# Mutating an antibody Fv against a DUF1858 domain-containing protein

The target is a DUF1858 domain-containing protein: MKLIKKEDKIGKVLKKFPQTAEIFNEFGLYCVGCMASEYETIEEGAKAHGKKDVEIEELVKKLNLKL

The starting antibody, numbered sequentially along each chain: VH: QVQLVQSGAEVKKPGSSVKVSCKASGYTFTNYVTEWVRQAPGQGLEWMGIIIVIRDKTDYNQRFKGRVTITADESTSTAYMELSSLRSEDTAVYYCARPPEGILGGLDLWGQGTLVTVSS VL: DIVMTQTPLSLSVTPGQPASISCRSSQSVVDEDGFTYLHWYLQKPGQSPQLLIYEGSNRVSGVPDRFSGSGSGTDFTLKISRVEAEDVGVYYCMQALEIRPTFGQGTKLEIK

Structure prediction before any mutation:
């Protein structure tokens, strides 16, 4: 079973699992029309928004729960 | 109207540098990456590099790493590609391009191209 | 780098006849999740490249349905069911599986 990981590209996760958009939005990582997410991992995007490691772990957990 | 408009043609001497501009209009520049592709006369397409504008983060084709610098100015919605230490084989049309929303790594919007001629 | 090999490098086609262009990659451009990172471009004489087919088989809005893409893994094909004069130019495949995309050599299509 494949799980969402912090190393996965945000845009690929959103394309594969559109329901994850609300979780990304909750953490401030979803940008309407923003294509930068096609090139950034979850970890990279979260760190760019000031998220700490523990917040990144919670984000990944919530993303997987939405599956 | 959504478009990328590039600076005009340039003639350069070997050893000099060229900086090509690419102005975006009709879309939110910071929401997209901008990529650069070149084409020598009669030759195929060669990817040069990318800038993730909102992060000011770049990646380059190893063939050009060290000679190419890609930058962006958010206030003018303009990307730049600078190629240094020019050689005659750098004579080419240089394109900027951007991917569409929802297409994995495709390039649907292209600038008109900028001819750079390197000759003595 | 992933090497993209196109065949043939040149085609001369009578108007109304079909054309077929092959693109092979040195490794799969379909990732483990089934996403296809293979795109086709047309560069008409004197113009910038234009995206025709994305992700192996999807036509860009406005591209005529006489263009179709197929294939998987390492082997992809662009077909034109009935070539028209406006189809002349150079066709390129491109992979974008890795962060650094690569293009095929191009296939020049001419009308005879």
């Amino acid at each position: 079973m494949k799980l969402i990981k912090k190393e996965d590209k945000i845009g690929k996760v959103l394309k594969k699992f559109p329901q994850t958009a609300e979780i990304f939005n909750e953490f401030g990582l979803y940008c309407v029309g923003c294509m930068a997410s096609e090139y950034e991992t979850i970890e990279e995007g979260a760190k760019a928004h000031g998220k700490k490691d523990v917040e990144i772990e919670e984000l990944v957990k919530k993303l997987n729960l939405k599956l | 109207q959504v478009q990328l408009v590039q600076s005009g043609a340039e003639v350069k001497k070997p050893g000099s540098s060229v900086k090509v501009s690419c102005k975006a209009s009709g879309y939110t520049f910071t929401n997209y990456v901008t990529e650069w592709v070149r084409q020598a006369p009669g030759q195929g397409l060669e990817w040069m590099g990318i800038i993730i504008v909102i992060r000011d983060k770049t990646d380059y084709n190893q063939r050009f790493k060290g000679r190419v610098t890609i930058t962006a100015d958010e206030s003018t919605s303009t990307a730049y590609m600078e190629l240094s230490s020019l050689r005659s084989e750098d004579t080419a049309v240089y394109y900027c391009a951007r991917p569409p929303e929802g297409i994995l790594g495709g390039l649907d919007l292209w600038g008109q191209g900028t001819l750079v001629t390197v000759s003595s | 780098d992933i090497v993209m090999t196109q065949t043939p490098l040149s085609l001369s086609v009578t108007p109304g006849q079909p054309a077929s262009i092959s693109c092979r990659s040195s490794q799969s451009v379909v990732d483990e999740d089934g996403f296809t990172y293979l795109h086709w471009y047309l560069q008409k004489p004197g113009q910038s490249p234009q995206l025709l087919i994305y992700e192996g088989s999807n036509r860009v809005s406005g591209v005529p349905d006489r263009f179709s893409g197929s294939g998987s893994g390492t082997d992809f094909t662009l077909k034109i069911s009935r070539v028209e004069a406006e189809d002349v130019g150079v066709y390129y495949c491109m992979q974008a599986l890795e962060i650094r995309p690569t293009f095929g050599q191009g296939t020049k299509l001419e009308i005879k």

Every structure and binding outcome described here is a computational prediction, not a measurement.

## Mutant 1: heavy 55 and 104, light 33

With isoleucine in place of heavy Arg55, serine in place of heavy Leu104 and glutamate in place of light Asp33, the modelled interaction gets weaker. Originally, heavy Arg55 forms a salt bridge with target Glu40, heavy Leu104 rests against target Lys15, and light Asp33 pairs with target Lys2, Lys12 and Lys16. The mutant cannot be placed reliably, so the cause is unclear. The starting design remains the incumbent, the best so far.

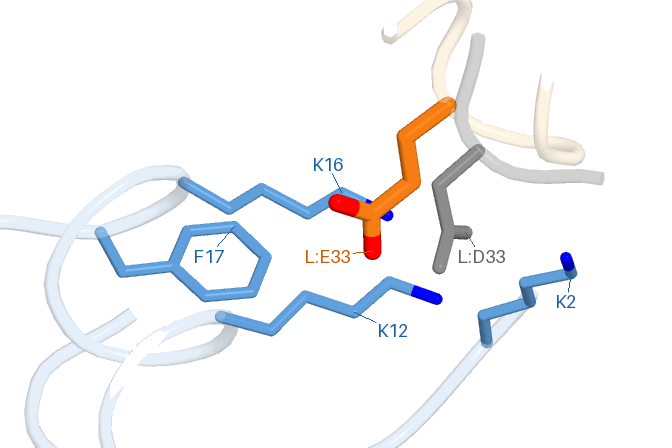
Glutamate in place of light Asp33, overlaid on the earlier pose near target Lys2, Lys12 and Lys16, with the old side chain gray, the new one orange and target residues blue. Dashes in these pictures mark polar contacts in a single prediction; the discussion ignores those that don't recur across predictions.

## Mutant 2: heavy 100 and 101, light 32

Isoleucine in place of heavy Pro100, glycine in place of heavy Glu101 and aspartate in place of light Glu32 are together expected to hurt. In the incumbent, heavy Glu101 lies against target Met35 and light Glu32 pairs with target Lys2. No dependable pose emerges, though removing a proline and adding a glycine may loosen the CDR-H3 loop.

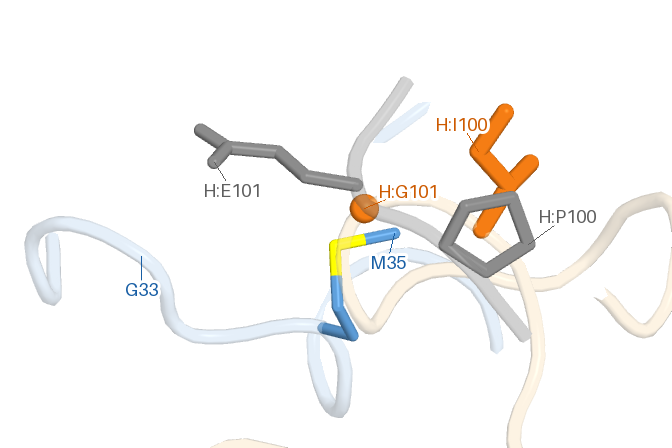
Heavy Ile100 and Gly101, superimposed on the earlier pose beside target Gly33 and Met35.

## Mutant 3: heavy 100, light 31 and 33

This mutant has isoleucine in place of heavy Pro100, tyrosine in place of light Asp31 and glutamine in place of light Asp33. By the model, it is less likely to bind. Both aspartates pair with target Lys12 in the incumbent, so removing them together may be costly, but the new contacts are too uncertain to read.

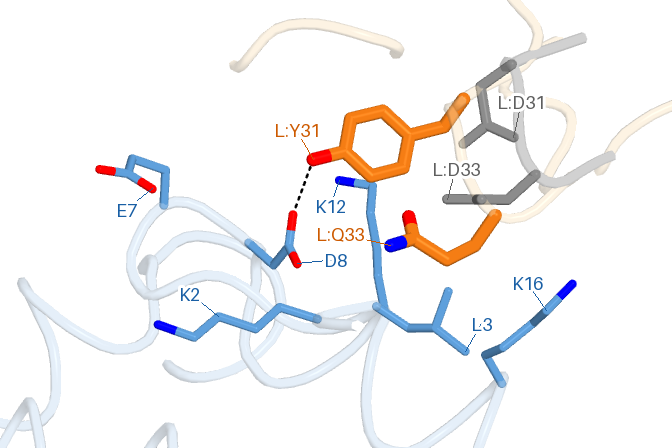
Light Tyr31 and Gln33 replace aspartates near target Lys2, Asp8, Lys12 and Lys16.

## Mutant 4: heavy 31, 100 and 101

Glycine in place of heavy Asn31, threonine in place of heavy Pro100 and serine in place of heavy Glu101 leave the modelled interaction about the same. Heavy Gly31 keeps a backbone hydrogen bond to target Met35 but loses contact with target Cys34 and Ala36. Heavy Ser101 and the heavy Gly102 backbone gain hydrogen bonds to target Glu38, perhaps compensating. The incumbent stays.

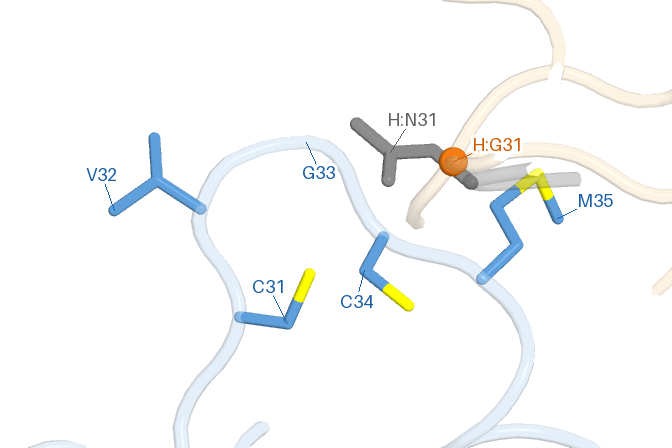
Glycine in place of heavy Asn31, beside target Gly33, Cys34 and Met35.

## Mutant 5: heavy 31, light 100

Pairing glycine in place of heavy Asn31 with glutamine in place of light Arg100 is expected to make little difference. The backbone bond to target Met35, which needs no side chain, survives again. Light 100 has no lasting target contact either way, although the salt bridge from light Glu32 to target Lys2 disappears. Neither mutation is kept.

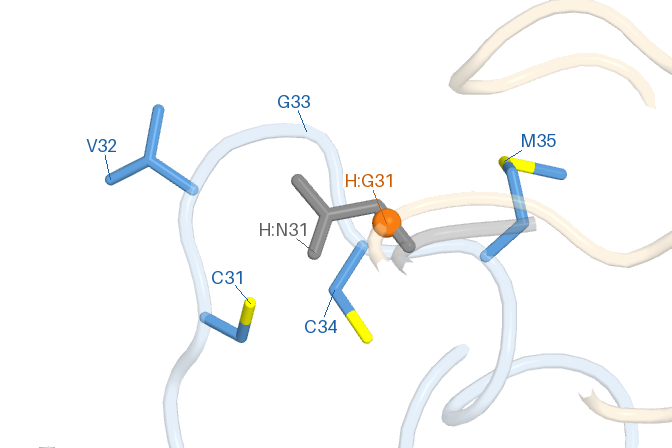
Heavy Gly31 replaces asparagine alongside the target stretch from Cys31 to Met35.

## Mutant 6: heavy 55 and 57, light 33

Next come aspartate in place of heavy Arg55, glutamate in place of heavy Lys57 and histidine in place of light Asp33. The modelled interaction weakens. Heavy Arg55 and Lys57 pair with target Glu40 and Glu44 respectively, so reversing their charges plausibly causes repulsion. Without a trustworthy pose, the histidine's role is unknown.

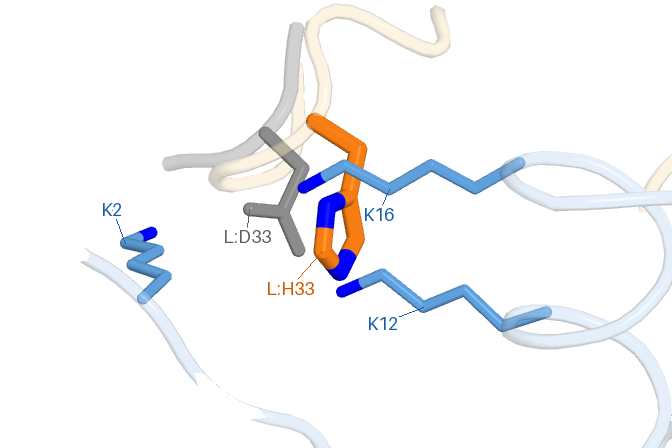
Histidine in place of light Asp33, laid over the earlier pose near target Lys2, Lys12 and Lys16.

## Mutant 7: heavy 100, light 33

With threonine in place of heavy Pro100 and tyrosine in place of light Asp33, the modelled interaction gets stronger, giving a new incumbent. The tyrosine trades salt bridges for packing against target Lys2, Lys12, Lys16 and Phe17. It also makes a hydrogen bond to target Asp8 and a backbone hydrogen bond with target Lys16. Lysine has a long hydrocarbon stem beneath its charge, which may explain why a ring suits this patch.

Heavy Thr100 only grazes target Met35, while heavy Glu101 loses contact with that methionine and heavy Gly102 gains a backbone bond to target Glu38. The tyrosine looks like the larger contributor, but it is not tested alone.

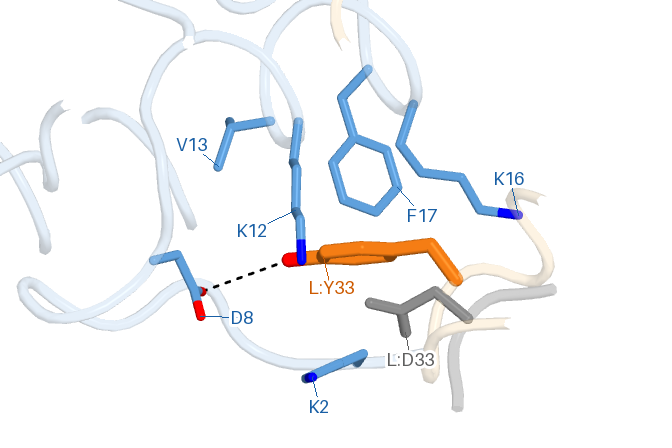
Tyrosine in place of light Asp33, among target Lys2, Asp8, Lys12, Lys16 and Phe17.

## Mutant 8: heavy 104, light 32 and 99

Methionine in place of heavy Leu104, aspartate in place of light Glu32 and threonine in place of light Ile99 are jointly expected to help, and all are carried forward. Heavy 104 shifts from target Lys15 to target Tyr39, which light 99 lets go. Flexible methionine often fits well against aromatic rings. Light Asp32 pairs with target Lys12 as well as Lys2, though it remains near the like-charged target Asp8. Light Tyr33 also reaches target Val13, so the gain may be shared among several adjustments.

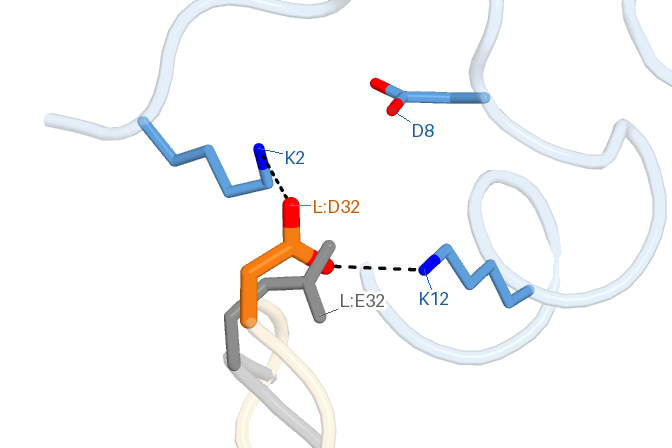
Aspartate in place of light Glu32, with target Lys2, Asp8 and Lys12.

## Mutant 9: heavy 31 and 101

Given glycine in place of heavy Asn31 and lysine in place of heavy Glu101, the antibody is about as likely to bind, by the model. The lysine removes a negative charge near target Glu38, lies against target Met35 and hydrogen-bonds to the target Gly33 backbone. The glycine gives up contacts with target Gly33 and Cys34. The incumbent holds.

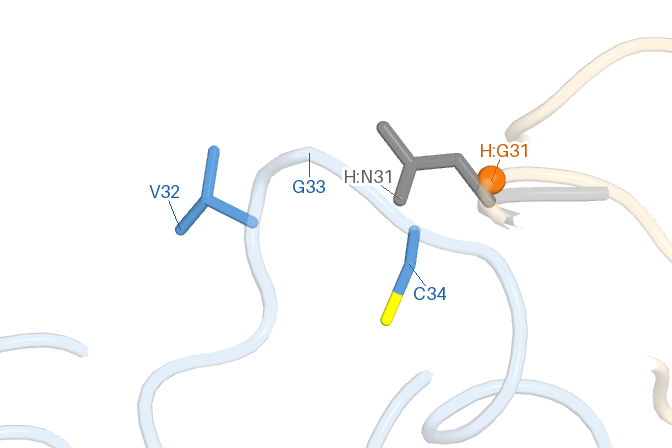
Glycine in place of heavy Asn31, next to target Val32, Gly33 and Cys34.

## Mutant 10: heavy 100 and 101

Phenylalanine in place of heavy Thr100 and asparagine in place of heavy Glu101 weaken the modelled interaction. The unfavorable charge near target Glu38 is gone, but both new residues merely brush target Met35, and heavy Gly102 loses its backbone bonds to target Lys15 and Glu38. The bulky ring may be distorting the loop.

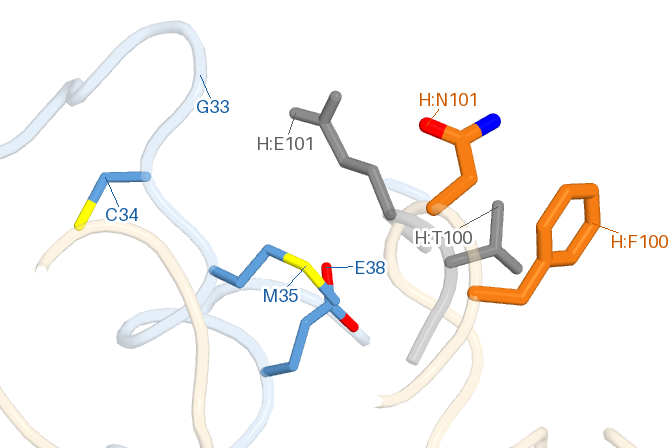
Heavy Phe100 and Asn101 replace threonine and glutamate near target Met35 and Glu38.

## Mutant 11: heavy 32, 50 and 55

Here the heavy chain takes arginine in place of Tyr32, tryptophan in place of Ile50 and alanine in place of Arg55. The combination is expected to hurt. Heavy 32 loses its hold on target Met35, and alanine cannot keep the salt bridge to target Glu40. Tryptophan still meets target Tyr39, and other residues gain contacts there, but apparently not enough to compensate.

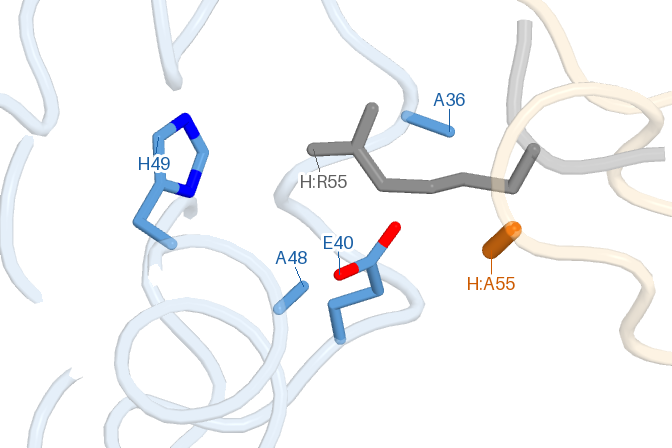
Alanine in place of heavy Arg55, with target Ala36, Glu40, Ala48 and His49.

## Mutant 12: heavy 55, 102 and 103

Isoleucine in place of heavy Arg55, asparagine in place of heavy Gly102 and lysine in place of heavy Ile103 make binding less likely, by the model. Heavy Asn102 preserves the backbone bonds, and heavy 103 stays peripheral. Heavy Ile55 touches target Glu40 and Glu44 without balancing their charge. The lost salt bridge is a plausible cause, although heavy Met104 also leaves target Tyr39.

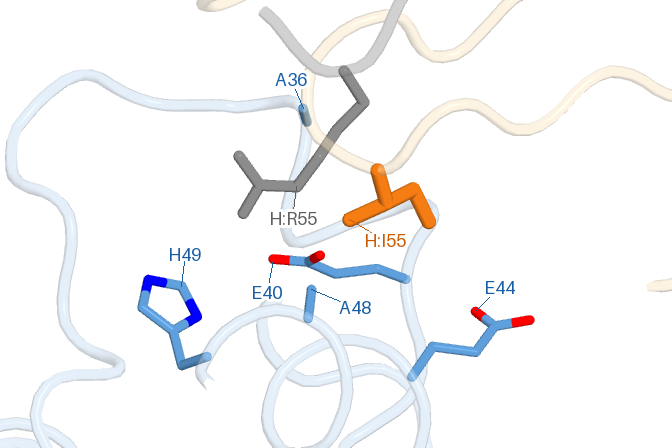
Isoleucine in place of heavy Arg55, near target Ala36, Glu40 and Glu44.

## Mutant 13: heavy 99 and 101

With valine in place of heavy Pro99 and lysine in place of heavy Glu101, the modelled interaction hardly changes, and neither is adopted. Valine meets target Met35 as proline does, and lysine repeats its contacts from mutant 9. Heavy Arg55 loses some packing against target Glu40. Reversing the charge near target Glu38 again brings no evident net gain.

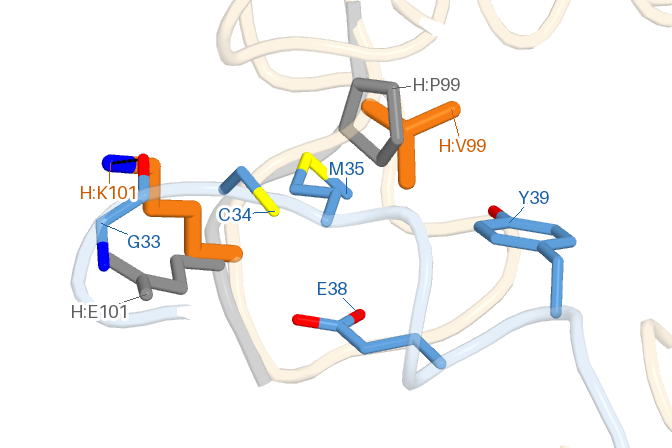
Heavy Val99 and Lys101 replace proline and glutamate beside target Gly33, Met35, Glu38 and Tyr39.

## Mutant 14: heavy 101 and 108, light 101

This mutant carries leucine in place of heavy Glu101, alanine in place of heavy Asp108 and valine in place of light Pro101. By the model it is more likely to bind, and it becomes the incumbent. Leucine removes the acid near target Glu38 and settles against target Gly33 and Met35, a surface that seems to suit a nonpolar side chain. Light Thr99 also gains contact with target Tyr39. The other mutations make no persistent target contact but could contribute by reshaping their loops.

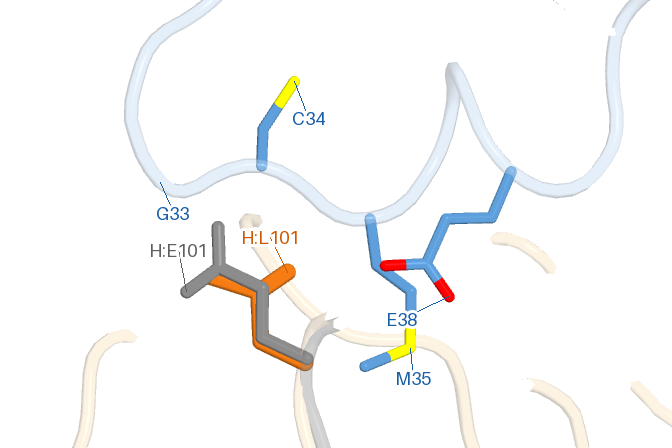
Leucine in place of heavy Glu101, with target Gly33, Cys34, Met35 and Glu38.

## Mutant 15: heavy 31, light 32 and 33

With glycine in place of heavy Asn31, glutamate in place of light Asp32 and aspartate in place of light Tyr33, the modelled interaction gets far weaker. Light Asp33 regains salt bridges to target Lys12 and Lys16 but loses the tyrosine's contacts with target Lys2, Asp8, Val13 and Phe17. Light 32 disengages, and heavy Gly102 loses its bond to target Lys15. Heavy Gly31 sheds contacts too, but earlier mutants tolerate it, which points to the light-chain pair.

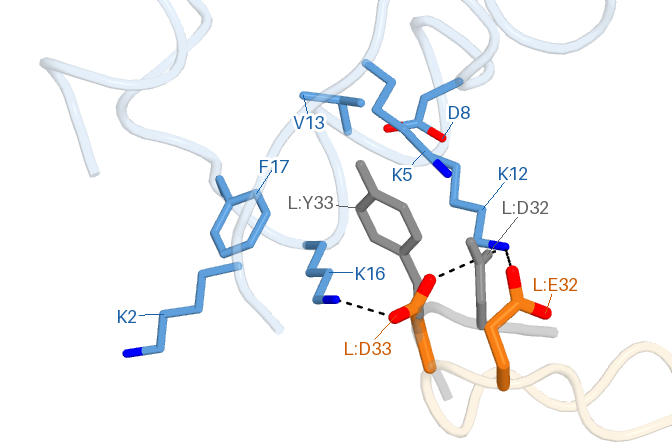
Light Glu32 and Asp33 replace aspartate and tyrosine near target Lys2, Asp8, Lys12, Lys16 and Phe17.

## What the predictions favor

The best design overall is mutant 14: VH: QVQLVQSGAEVKKPGSSVKVSCKASGYTFTNYVTEWVRQAPGQGLEWMGIIIVIRDKTDYNQRFKGRVTITADESTSTAYMELSSLRSEDTAVYYCARPTLGIMGGLALWGQGTLVTVSS VL: DIVMTQTPLSLSVTPGQPASISCRSSQSVVDDYGFTYLHWYLQKPGQSPQLLIYEGSNRVSGVPDRFSGSGSGTDFTLKISRVEAEDVGVYYCMQALETRVTFGQGTKLEIK

It carries heavy Thr100, Leu101, Met104 and Ala108, and light Asp32, Tyr33, Thr99 and Val101. Its modelled interaction is far stronger than the starting design's, with moderate confidence in the predicted interface.

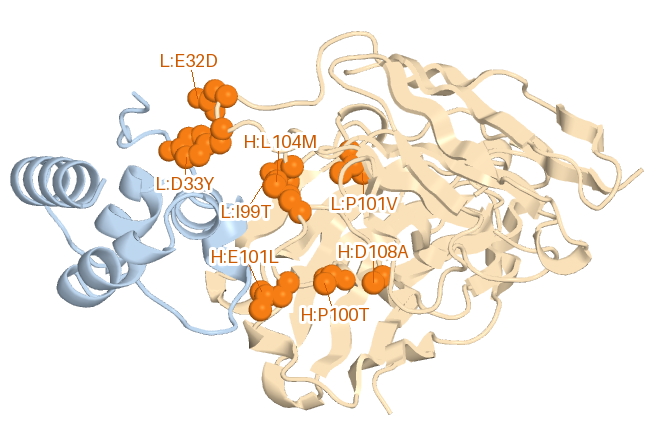
The final complex, with the target pale blue, the binder pale orange and side chains that differ from the start as orange spheres.

At the target's lysine-rich patch, the predictions favor aromatic rings surrounded by acids. Light Tyr33 and Phe35 lie against the lysines, while light Asp31, Asp32 and Glu55 supply salt bridges.

Around target Met35 and Tyr39, they favor largely nonpolar side chains: heavy Tyr32, Val33, Ile50, Ile52, Leu101 and Met104. Backbone hydrogen bonds from heavy 31 and 102 flank this packing. Target Glu40 appears to want a positive partner, since every mutant replacing heavy Arg55 fares worse.

The predictions argue against acids at heavy 55 and 57, bulky hydrophobic residues at heavy 100, and exchanging light Tyr33 for a simple charge match. Because the mutations always come in groups, each of these preferences remains an inference.